Shaping an antibody Fv against a glutaredoxin domain-containing protein

The surface covered by this antibody was mostly helical, with some loop residues alongside, and it mixed charged side chains with exposed tyrosines and small hydrophobic groups. It belonged to a glutaredoxin domain-containing protein from Armatimonadota. All structures and binding outcomes described here were computed, and none was measured.

Target sequence: MASRITLYGKPNHPDVKRLKREMKVMYVEYDVRDPAEDARARQRLADELGAVPAVPIVEVKRADGDGSVFLVNPDEPTLRQSLYSEDILSITAYWV

Starting Fv: VH: EVQLVQSGAEVKKPGASVKVSCKASGYTFAFYLMHWVRQAPGQGLEWMGRINPYNGNTNYAQKFQGRVTMTRDTSISTAYMELSRLRSDDTAVYYCARELGDYWGQGTLVTVSS VL: QSVLTQPPSVSEAPRQRVTISCSGSSSNIGSNDVHWYQQLPGKAPKLLIYYNDFRQAGVSDRFSGSKSGTSASLAISGLQSEDEADYYCAAIDNSLRAFVFGGGTKLTVL

Predicted structure:
Amino acid sequence: MASRITLYGKPNHPDVKRLKREMKVMYVEYDVRDPAEDARARQRLADELGAVPAVPIVEVKRADGDGSVFLVNPDEPTLRQSLYSEDILSITAYWV
Amino acid sequence: EVQLVQSGAEVKKPGASVKVSCKASGYTFAFYLMHWVRQAPGQGLEWMGRINPYNGNTNYAQKFQGRVTMTRDTSISTAYMELSRLRSDDTAVYYCARELGDYWGQGTLVTVSS
Amino acid sequence: QSVLTQPPSVSEAPRQRVTISCSGSSSNIGSNDVHWYQQLPGKAPKLLIYYNDFRQAGVSDRFSGSKSGTSASLAISGLQSEDEADYYCAAIDNSLRAFVFGGGTKLTVL
């Protein structure tokens, strides 16, 4: 199904690689978009954040369906907090 | 510096219960799954189950259904595993492990003997 | 009877390369990623490899993992005496709805 998580950034950026690894450990699905290659992604970030940051962005669709939370290069605890707050990790037994 | 510190060794008689604790520090306890794995003397690792500390949801290996209870107290960052109706083949070291096992407790020896 | 089958023991000379096999089925390794653990004598297990071939932080690049079909392999190059340990593979099994370990392999460095 459509992912509730979008990771924005360059594929080879060290923090993009870190975020991908962390989300794989959590067993969450996510889409990847590169703002350097994707004008619509670039526009969305500019509209939502007022800029296109040089660091990765994680967009999490809100649990109530009303927009998204945008996280600027989050560390793992911050990412986990948002995924719990938006009922991604709190509802799913993402293991067996 | 993530740490998982378990309660001390226990000696139990058949038919009794044991409750092992695993106190976490150095990370946000509620955000990471906690697994329980045991190892009988000279034997391999055996997965017993896991708990999601955020909401208390559990999944137990079928072998332990009806005998194991996994709980947590988020206010003190502590997970618990209770095994009831003990028998001699429950003698083992019991481990807690975070997520895929990036951190493990030191183990708790439980000896069940008459 | 372990769901995942490992040789009970392997041995090899120092500085050589050894592989440890892990054989499963379509309900586990065939459908899910494989993880590897090292257990030194008297110690808790330690994660080495997760999701088939990712090395855990602090693990030497002498350790590598691979998966093909319903089997997985842990390779250790440049063997050292401190590599003597028990090694376990693990995966989720969809039929059992459980995490399962292999029976373990004792590595001896001769």

Residues were numbered sequentially along each chain, not by an antibody scheme. Binder residues carry the label VH or VL, and unlabelled residues belong to the target. Each design was made from, and compared with, the parent sequence, meaning the best one found up to that point.

The first design was VL I92M/R97L. VL Ile92 had rested against Tyr27, Trp95 and Val96, while VL Arg97 only grazed Val96. The pair came out behind in the prediction and was dropped. Methionine kept only the Trp95 contact, and leucine stayed at the margin. Either the reduced packing or the lost charge could have been responsible.

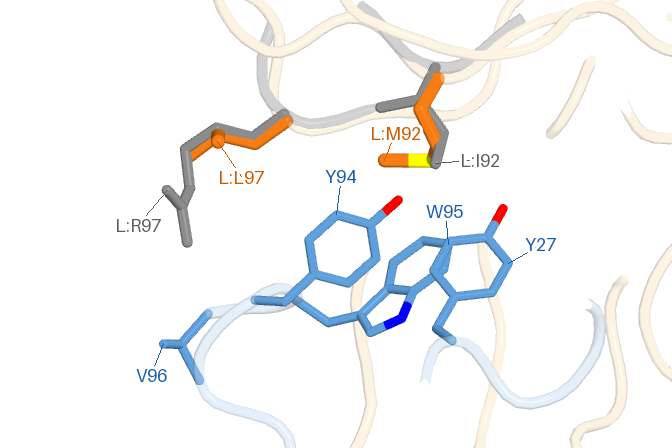
VL I92M/R97L near Tyr27, Trp95 and Val96, with old side chains in gray, new ones in orange and target residues in blue. Each close-up shows one of several predicted models, with close polar atoms joined by dashes; the discussion ignores those that don't recur across predictions.

VH N52Q lengthened an amide side chain in CDR-H2 that had formed a hydrogen bond with Tyr84. It was predicted to be advantageous and entered the parent sequence. Glutamine bonded to the backbone of Leu89 instead, and VH His35 lost its contact with Trp95. The extra methylene probably let the amide reach a better-placed partner.

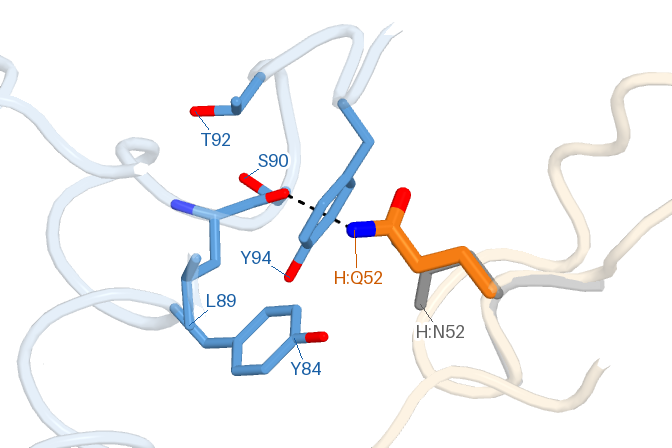
VH N52Q with Tyr84, Leu89 and Ser90 of the target.

VL Y51D replaced a CDR-L2 tyrosine that hydrogen-bonded to the Lys24 backbone and lay against Lys24, Val25 and Tyr27. The replacement was computed to be unfavorable and was not kept. Aspartate retained only the packing with Lys24, and VH Tyr54 lost touch with Ser90. No salt bridge to the lysine appeared, so the carboxylate may have given up water without compensation.

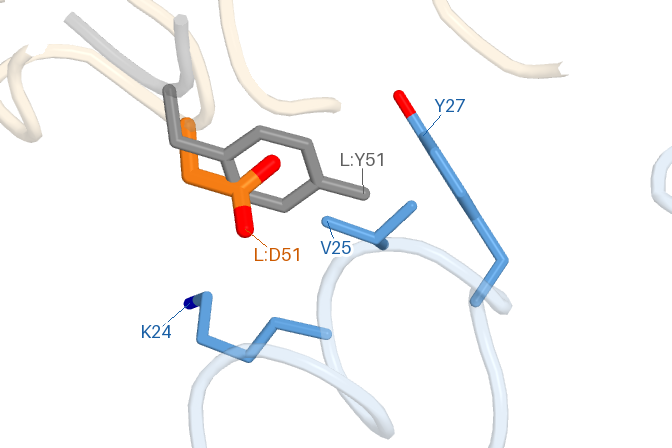
VL Y51D beside Lys24, Val25 and Tyr27.

In CDR-H1, VH F31R/L33A changed two hydrophobic residues. VH Phe31 had contacted Arg80, Gln81 and Tyr84, with a backbone hydrogen bond to Arg80, and VH Leu33 had leaned on Tyr94. The design was predicted to be severely damaging and was discarded. The Fv could no longer be placed reliably on the target. A positive charge near Arg80 and a gap left by alanine were both plausible causes.

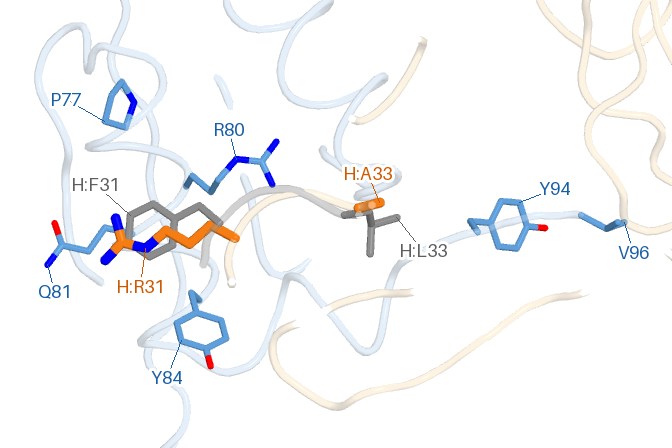
VH F31R/L33A with Arg80, Gln81, Tyr84 and Tyr94.

Next came VH Y32S/Y54K. VH Tyr32 had packed against Glu76 and Arg80, and VH Tyr54 against Tyr84 and Ser90. This design came out far behind in the prediction, so the parent sequence stood. Its binding geometry was too uncertain for contacts to be read. Removing both rings may have taken away too much of the surface that met the target's helical face.

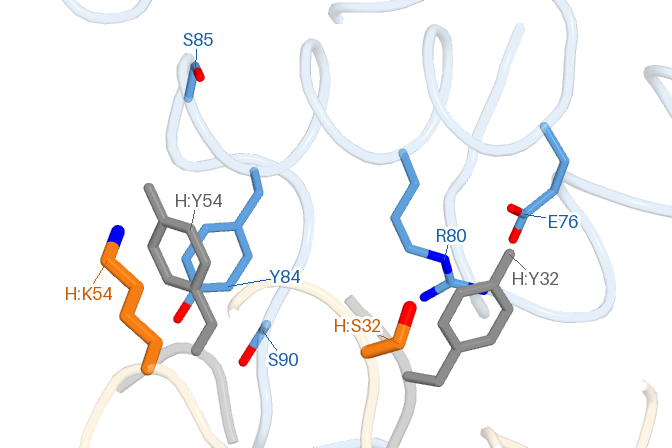
VH Y32S/Y54K with Glu76, Arg80, Tyr84 and Ser90.

VH Y54P/E99D altered the same tyrosine beside Tyr84 and Ser90, along with the CDR-H3 glutamate that made a salt bridge to Arg80. The combination was computed to be strongly unfavorable and was set aside. No dependable complex emerged. The shorter aspartate might have fallen short of Arg80, or proline might have distorted CDR-H2 while removing its ring.

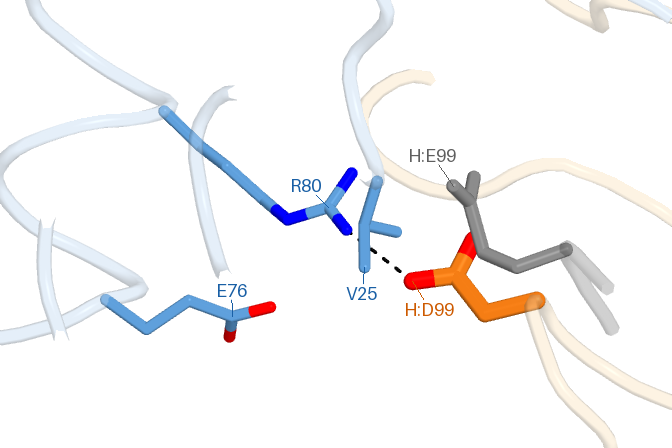
VH E99D near Val25, Glu76 and Arg80.

VH Y32Q/R50I exchanged the ring lying on Glu76 and Arg80, together with an arginine that touched Val96 and hydrogen-bonded to the backbones of Ala93 and Val96. Predicted to be very harmful, it was not carried forward. The model gave no trustworthy placement. Isoleucine could not have made the arginine's side-chain hydrogen bonds, but that possible cost could not be separated from the loss of the tyrosine.

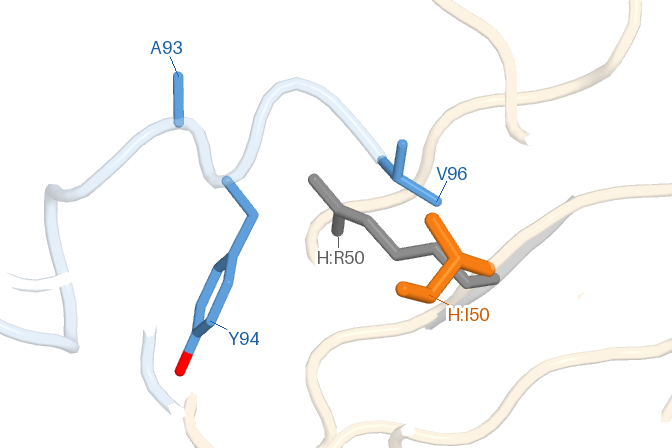
VH R50I laid onto the pose of the parent sequence, with Ala93, Tyr94 and Val96.

VL Y51N/F99N put asparagine in place of the tyrosine contacting Lys24, Val25 and Tyr27, and of a phenylalanine that merely brushed Val96. The pair was predicted to be tolerated, with no clear gain, and the parent sequence was retained. VL Asn51 touched only Lys24, VL Asn99 remained peripheral, and VL Phe54 picked up Arg21. Asparagine shed the same contacts as aspartate had, which suggested that the earlier penalty owed more to the negative charge than to the missing ring, although the second replacement clouded the comparison.

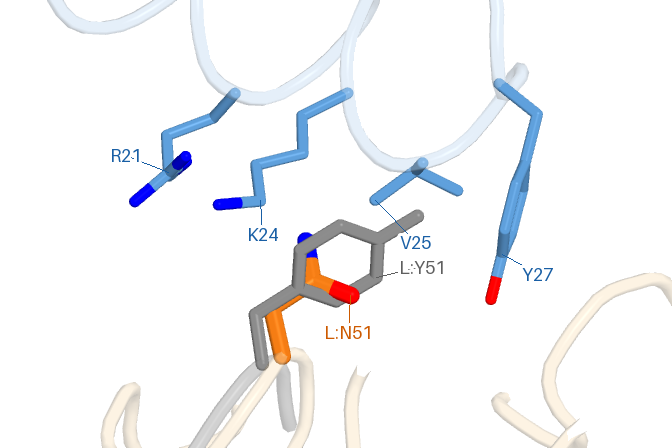
VL Y51N with Arg21, Lys24, Val25 and Tyr27.

In VH N55Q/N59Y, the first asparagine had hydrogen-bonded to the Ser90 backbone, and the second had scarcely reached Val96. The design came out behind in the prediction and was dropped. Glutamine touched Ser90 without the bond, tyrosine settled against Val96, and VH Arg50 lost its bond to the Val96 backbone. The added packing apparently did not repay the disturbed polar contacts.

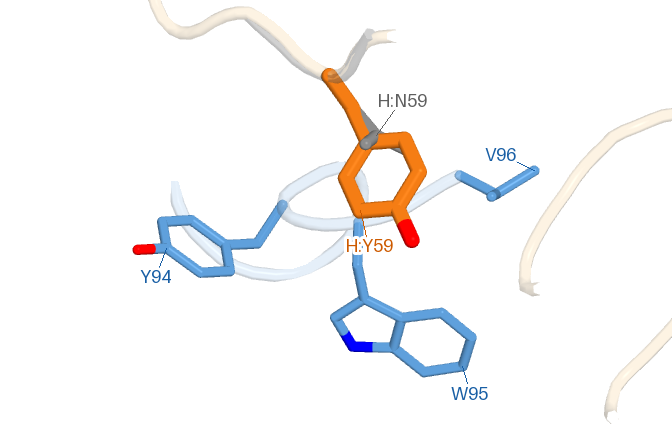
VH N59Y beside Tyr94, Trp95 and Val96.

VH Y54I/VL D33Q involved both chains. The tyrosine had covered Tyr84 and Ser90, while the aspartate, salt-bridged to Lys24 at the start, by now hardly met it. The result was computed to be highly unfavorable and was rejected. Isoleucine held only Tyr84, and glutamine skimmed Tyr27. New hydrogen bonds joined VH Tyr32 to Glu76 and VL His35 to Tyr27, but VL Tyr51 lost its Lys24 bond and its Val25 contact. A branched side chain may have been a poor substitute for the flat ring, though the VL change could also have contributed.

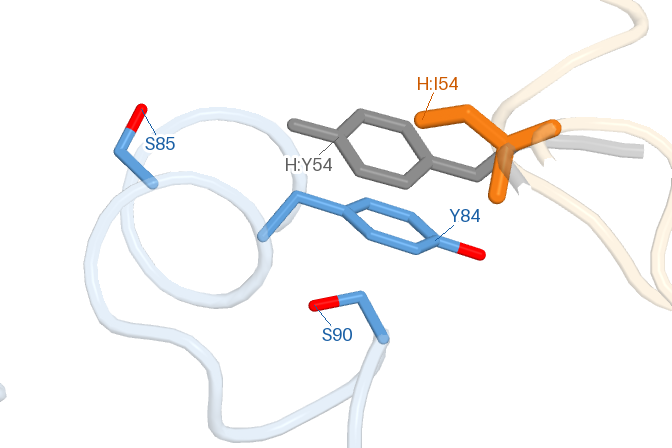
VH Y54I with Tyr84, Ser85 and Ser90.

VH Y54K was then made alone, again replacing the ring next to Tyr84 and Ser90. It was predicted to be harmful, leaving the parent sequence unchanged. Lysine contacted only Tyr84. Elsewhere, VH Tyr32 bonded to Glu76, VH Gln52 bonded to Tyr84, and VL Phe54 reached Arg21, yet these gains seemingly could not replace aromatic packing. Because VH Y32S/Y54K had fared much worse, the serine had probably carried a cost of its own.

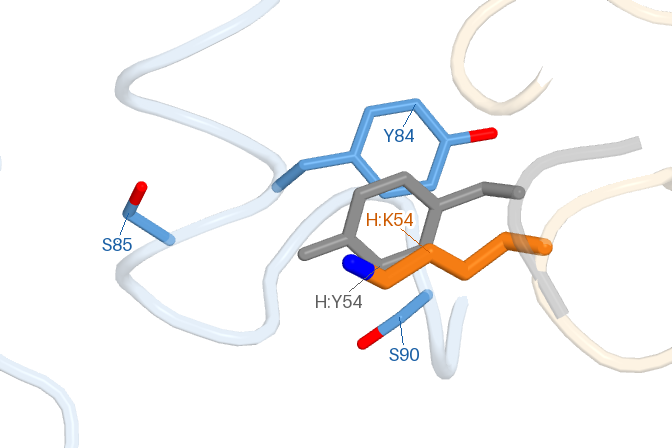
VH Y54K with Tyr84, Ser85 and Ser90.

VH L33F/N55D enlarged the leucine resting on Tyr94 and put a charge on the residue bonded to the Ser90 backbone. It fell far behind in the prediction and was abandoned. With no reliable arrangement to inspect, the cause remained open: phenylalanine may have crowded its site, and aspartate lacked the amide's ability to donate a hydrogen bond.

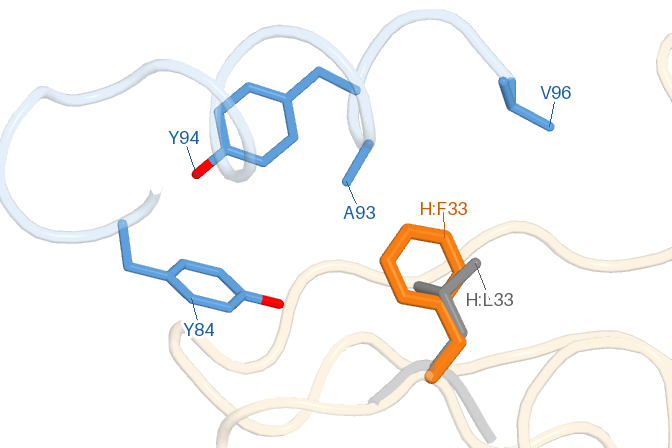
VH L33F among Tyr84, Ala93, Tyr94 and Val96.

VH Y32K/L33E introduced charges where tyrosine had met Glu76 and Arg80 and leucine had met Tyr94. The pair was predicted to be heavily damaging and was not adopted. Its position on the target was unresolved. Both sites had supplied packing, and charged groups there would probably have been costly to strip of water.

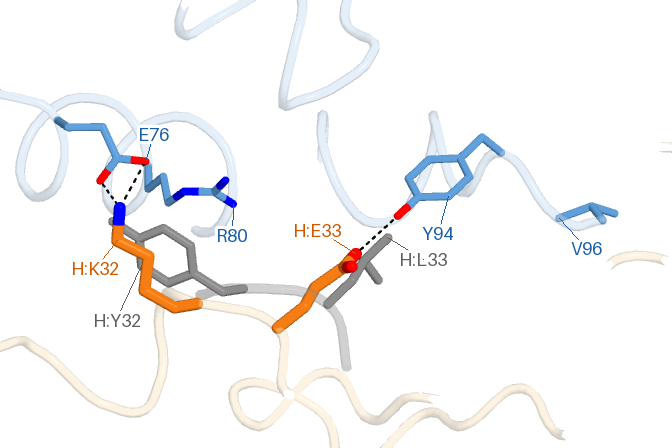
VH Y32K/L33E with Glu76, Arg80, Tyr94 and Val96.

VH F31L/VL Y51R replaced the phenylalanine against Arg80, Gln81 and Tyr84 and the tyrosine against Lys24, Val25 and Tyr27. This design came out ahead in the prediction and became the parent sequence. Leucine preserved the backbone bond to Arg80 and contacted Pro77, Arg80 and Tyr84. Arginine preserved the bond to the Lys24 backbone and lay along Lys24 and Tyr27. Hydrogen bonds formed from VH Tyr32 to Glu76 and from VH Tyr54 to Gln81, and VH Leu100 reached Tyr27. Meanwhile, VH Tyr54 and VH Asn55 gave up their Ser90 interactions, and VL Tyr50 left Arg21. The interface seemed to have resettled into a better fit, for which neither replacement could be credited alone.

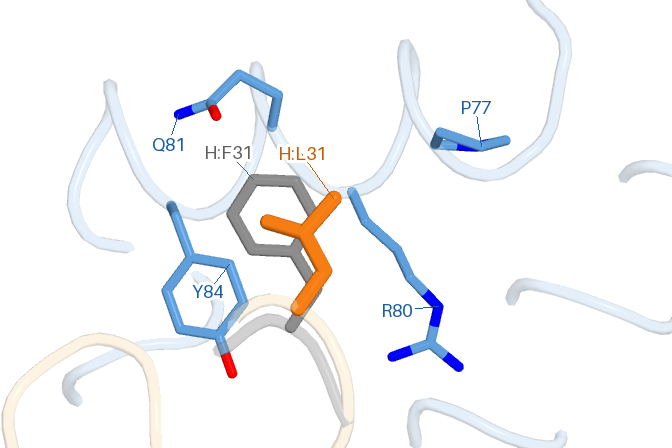
VH F31L with Pro77, Arg80, Gln81 and Tyr84.

VL F54L/I92L placed leucines where phenylalanine had touched Lys24 and isoleucine, by this stage, only Val96. It was computed to be favorable, and both replacements joined the parent sequence. VL Leu54 still met Lys24, VL Leu92 had no persistent target contact, and VL Asp33 gained a hydrogen bond to Tyr27. That bond may have helped, but the leucines' own contacts did not explain the gain.

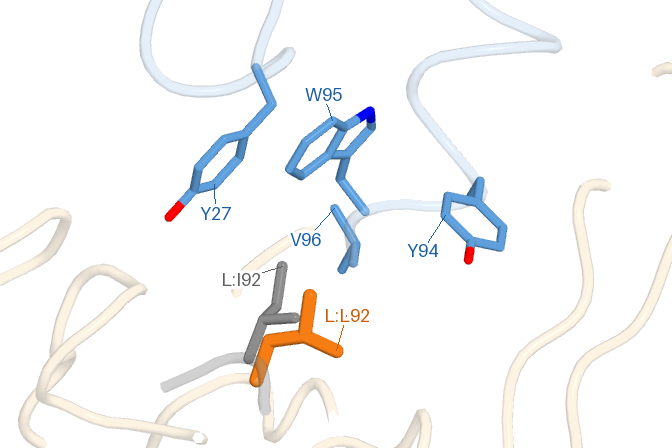
VL I92L with Tyr27, Tyr94, Trp95 and Val96.

VH A30I/VL Q56A changed an alanine at the fringe of Tyr84 and a glutamine with no lasting target contact. The design was predicted to be harmless but no better, so it was not kept. Isoleucine still only grazed Tyr84, the new alanine stayed clear of the target, and VL Leu54 lost its Lys24 contact. Both replaced positions were probably too peripheral to matter much.

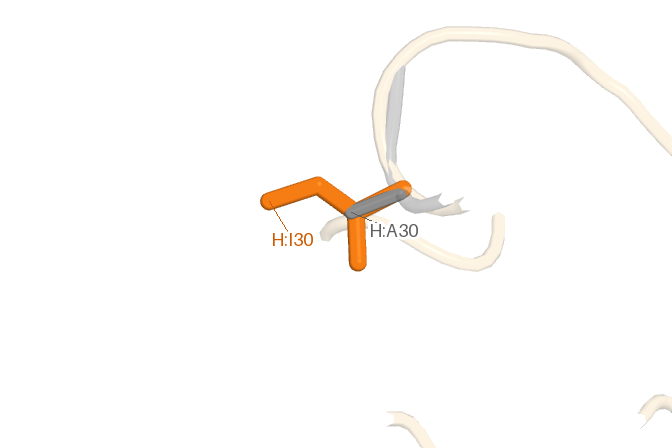
VH A30I, with no target residue near enough to be drawn.

The best design overall therefore combined VH F31L/N52Q with VL Y51R/F54L/I92L. It came out far ahead of the starting Fv in the prediction, and its interface was modelled with confidence.

Final Fv: VH: EVQLVQSGAEVKKPGASVKVSCKASGYTFALYLMHWVRQAPGQGLEWMGRIQPYNGNTNYAQKFQGRVTMTRDTSISTAYMELSRLRSDDTAVYYCARELGDYWGQGTLVTVSS VL: QSVLTQPPSVSEAPRQRVTISCSGSSSNIGSNDVHWYQQLPGKAPKLLIYRNDLRQAGVSDRFSGSKSGTSASLAISGLQSEDEADYYCAALDNSLRAFVFGGGTKLTVL

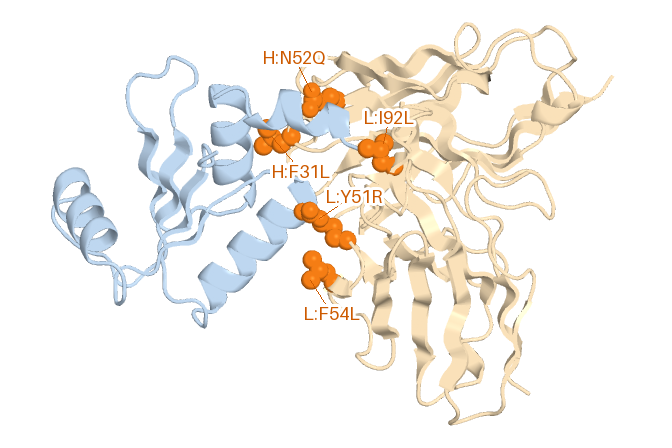
The whole final complex, with the target in pale blue, the Fv in pale orange and side chains that differ from the start as orange spheres.

On the target's helical face from Glu76 to Tyr84, the predictions favored a hydrophobic residue such as leucine at VH 31, tyrosines at VH 32 and VH 54 that both packed and hydrogen-bonded, and glutamate at VH 99 paired with Arg80. They also favored glutamine at VH 52, long enough to reach the Leu89 backbone. Of these preferences, only those at VH 52 and VH 54 rested on single replacements. Around Lys24, Val25 and Tyr27, the favored design supplied packing from VH Leu100, VL His35, VL Tyr50 and VL Leu54, with hydrogen bonds from VL Arg51 and VL Asp33.

The predictions argued against aspartate at VL 51 and against giving up the ring at VH 54. Every design that replaced VH Tyr32, VH Leu33, VH Arg50, VH Asn55 or VH Glu99 also fell behind, although always with a second replacement present. In VH, the modelled gains accompanied changes that adjusted the size of a side chain while keeping its polar or hydrophobic character.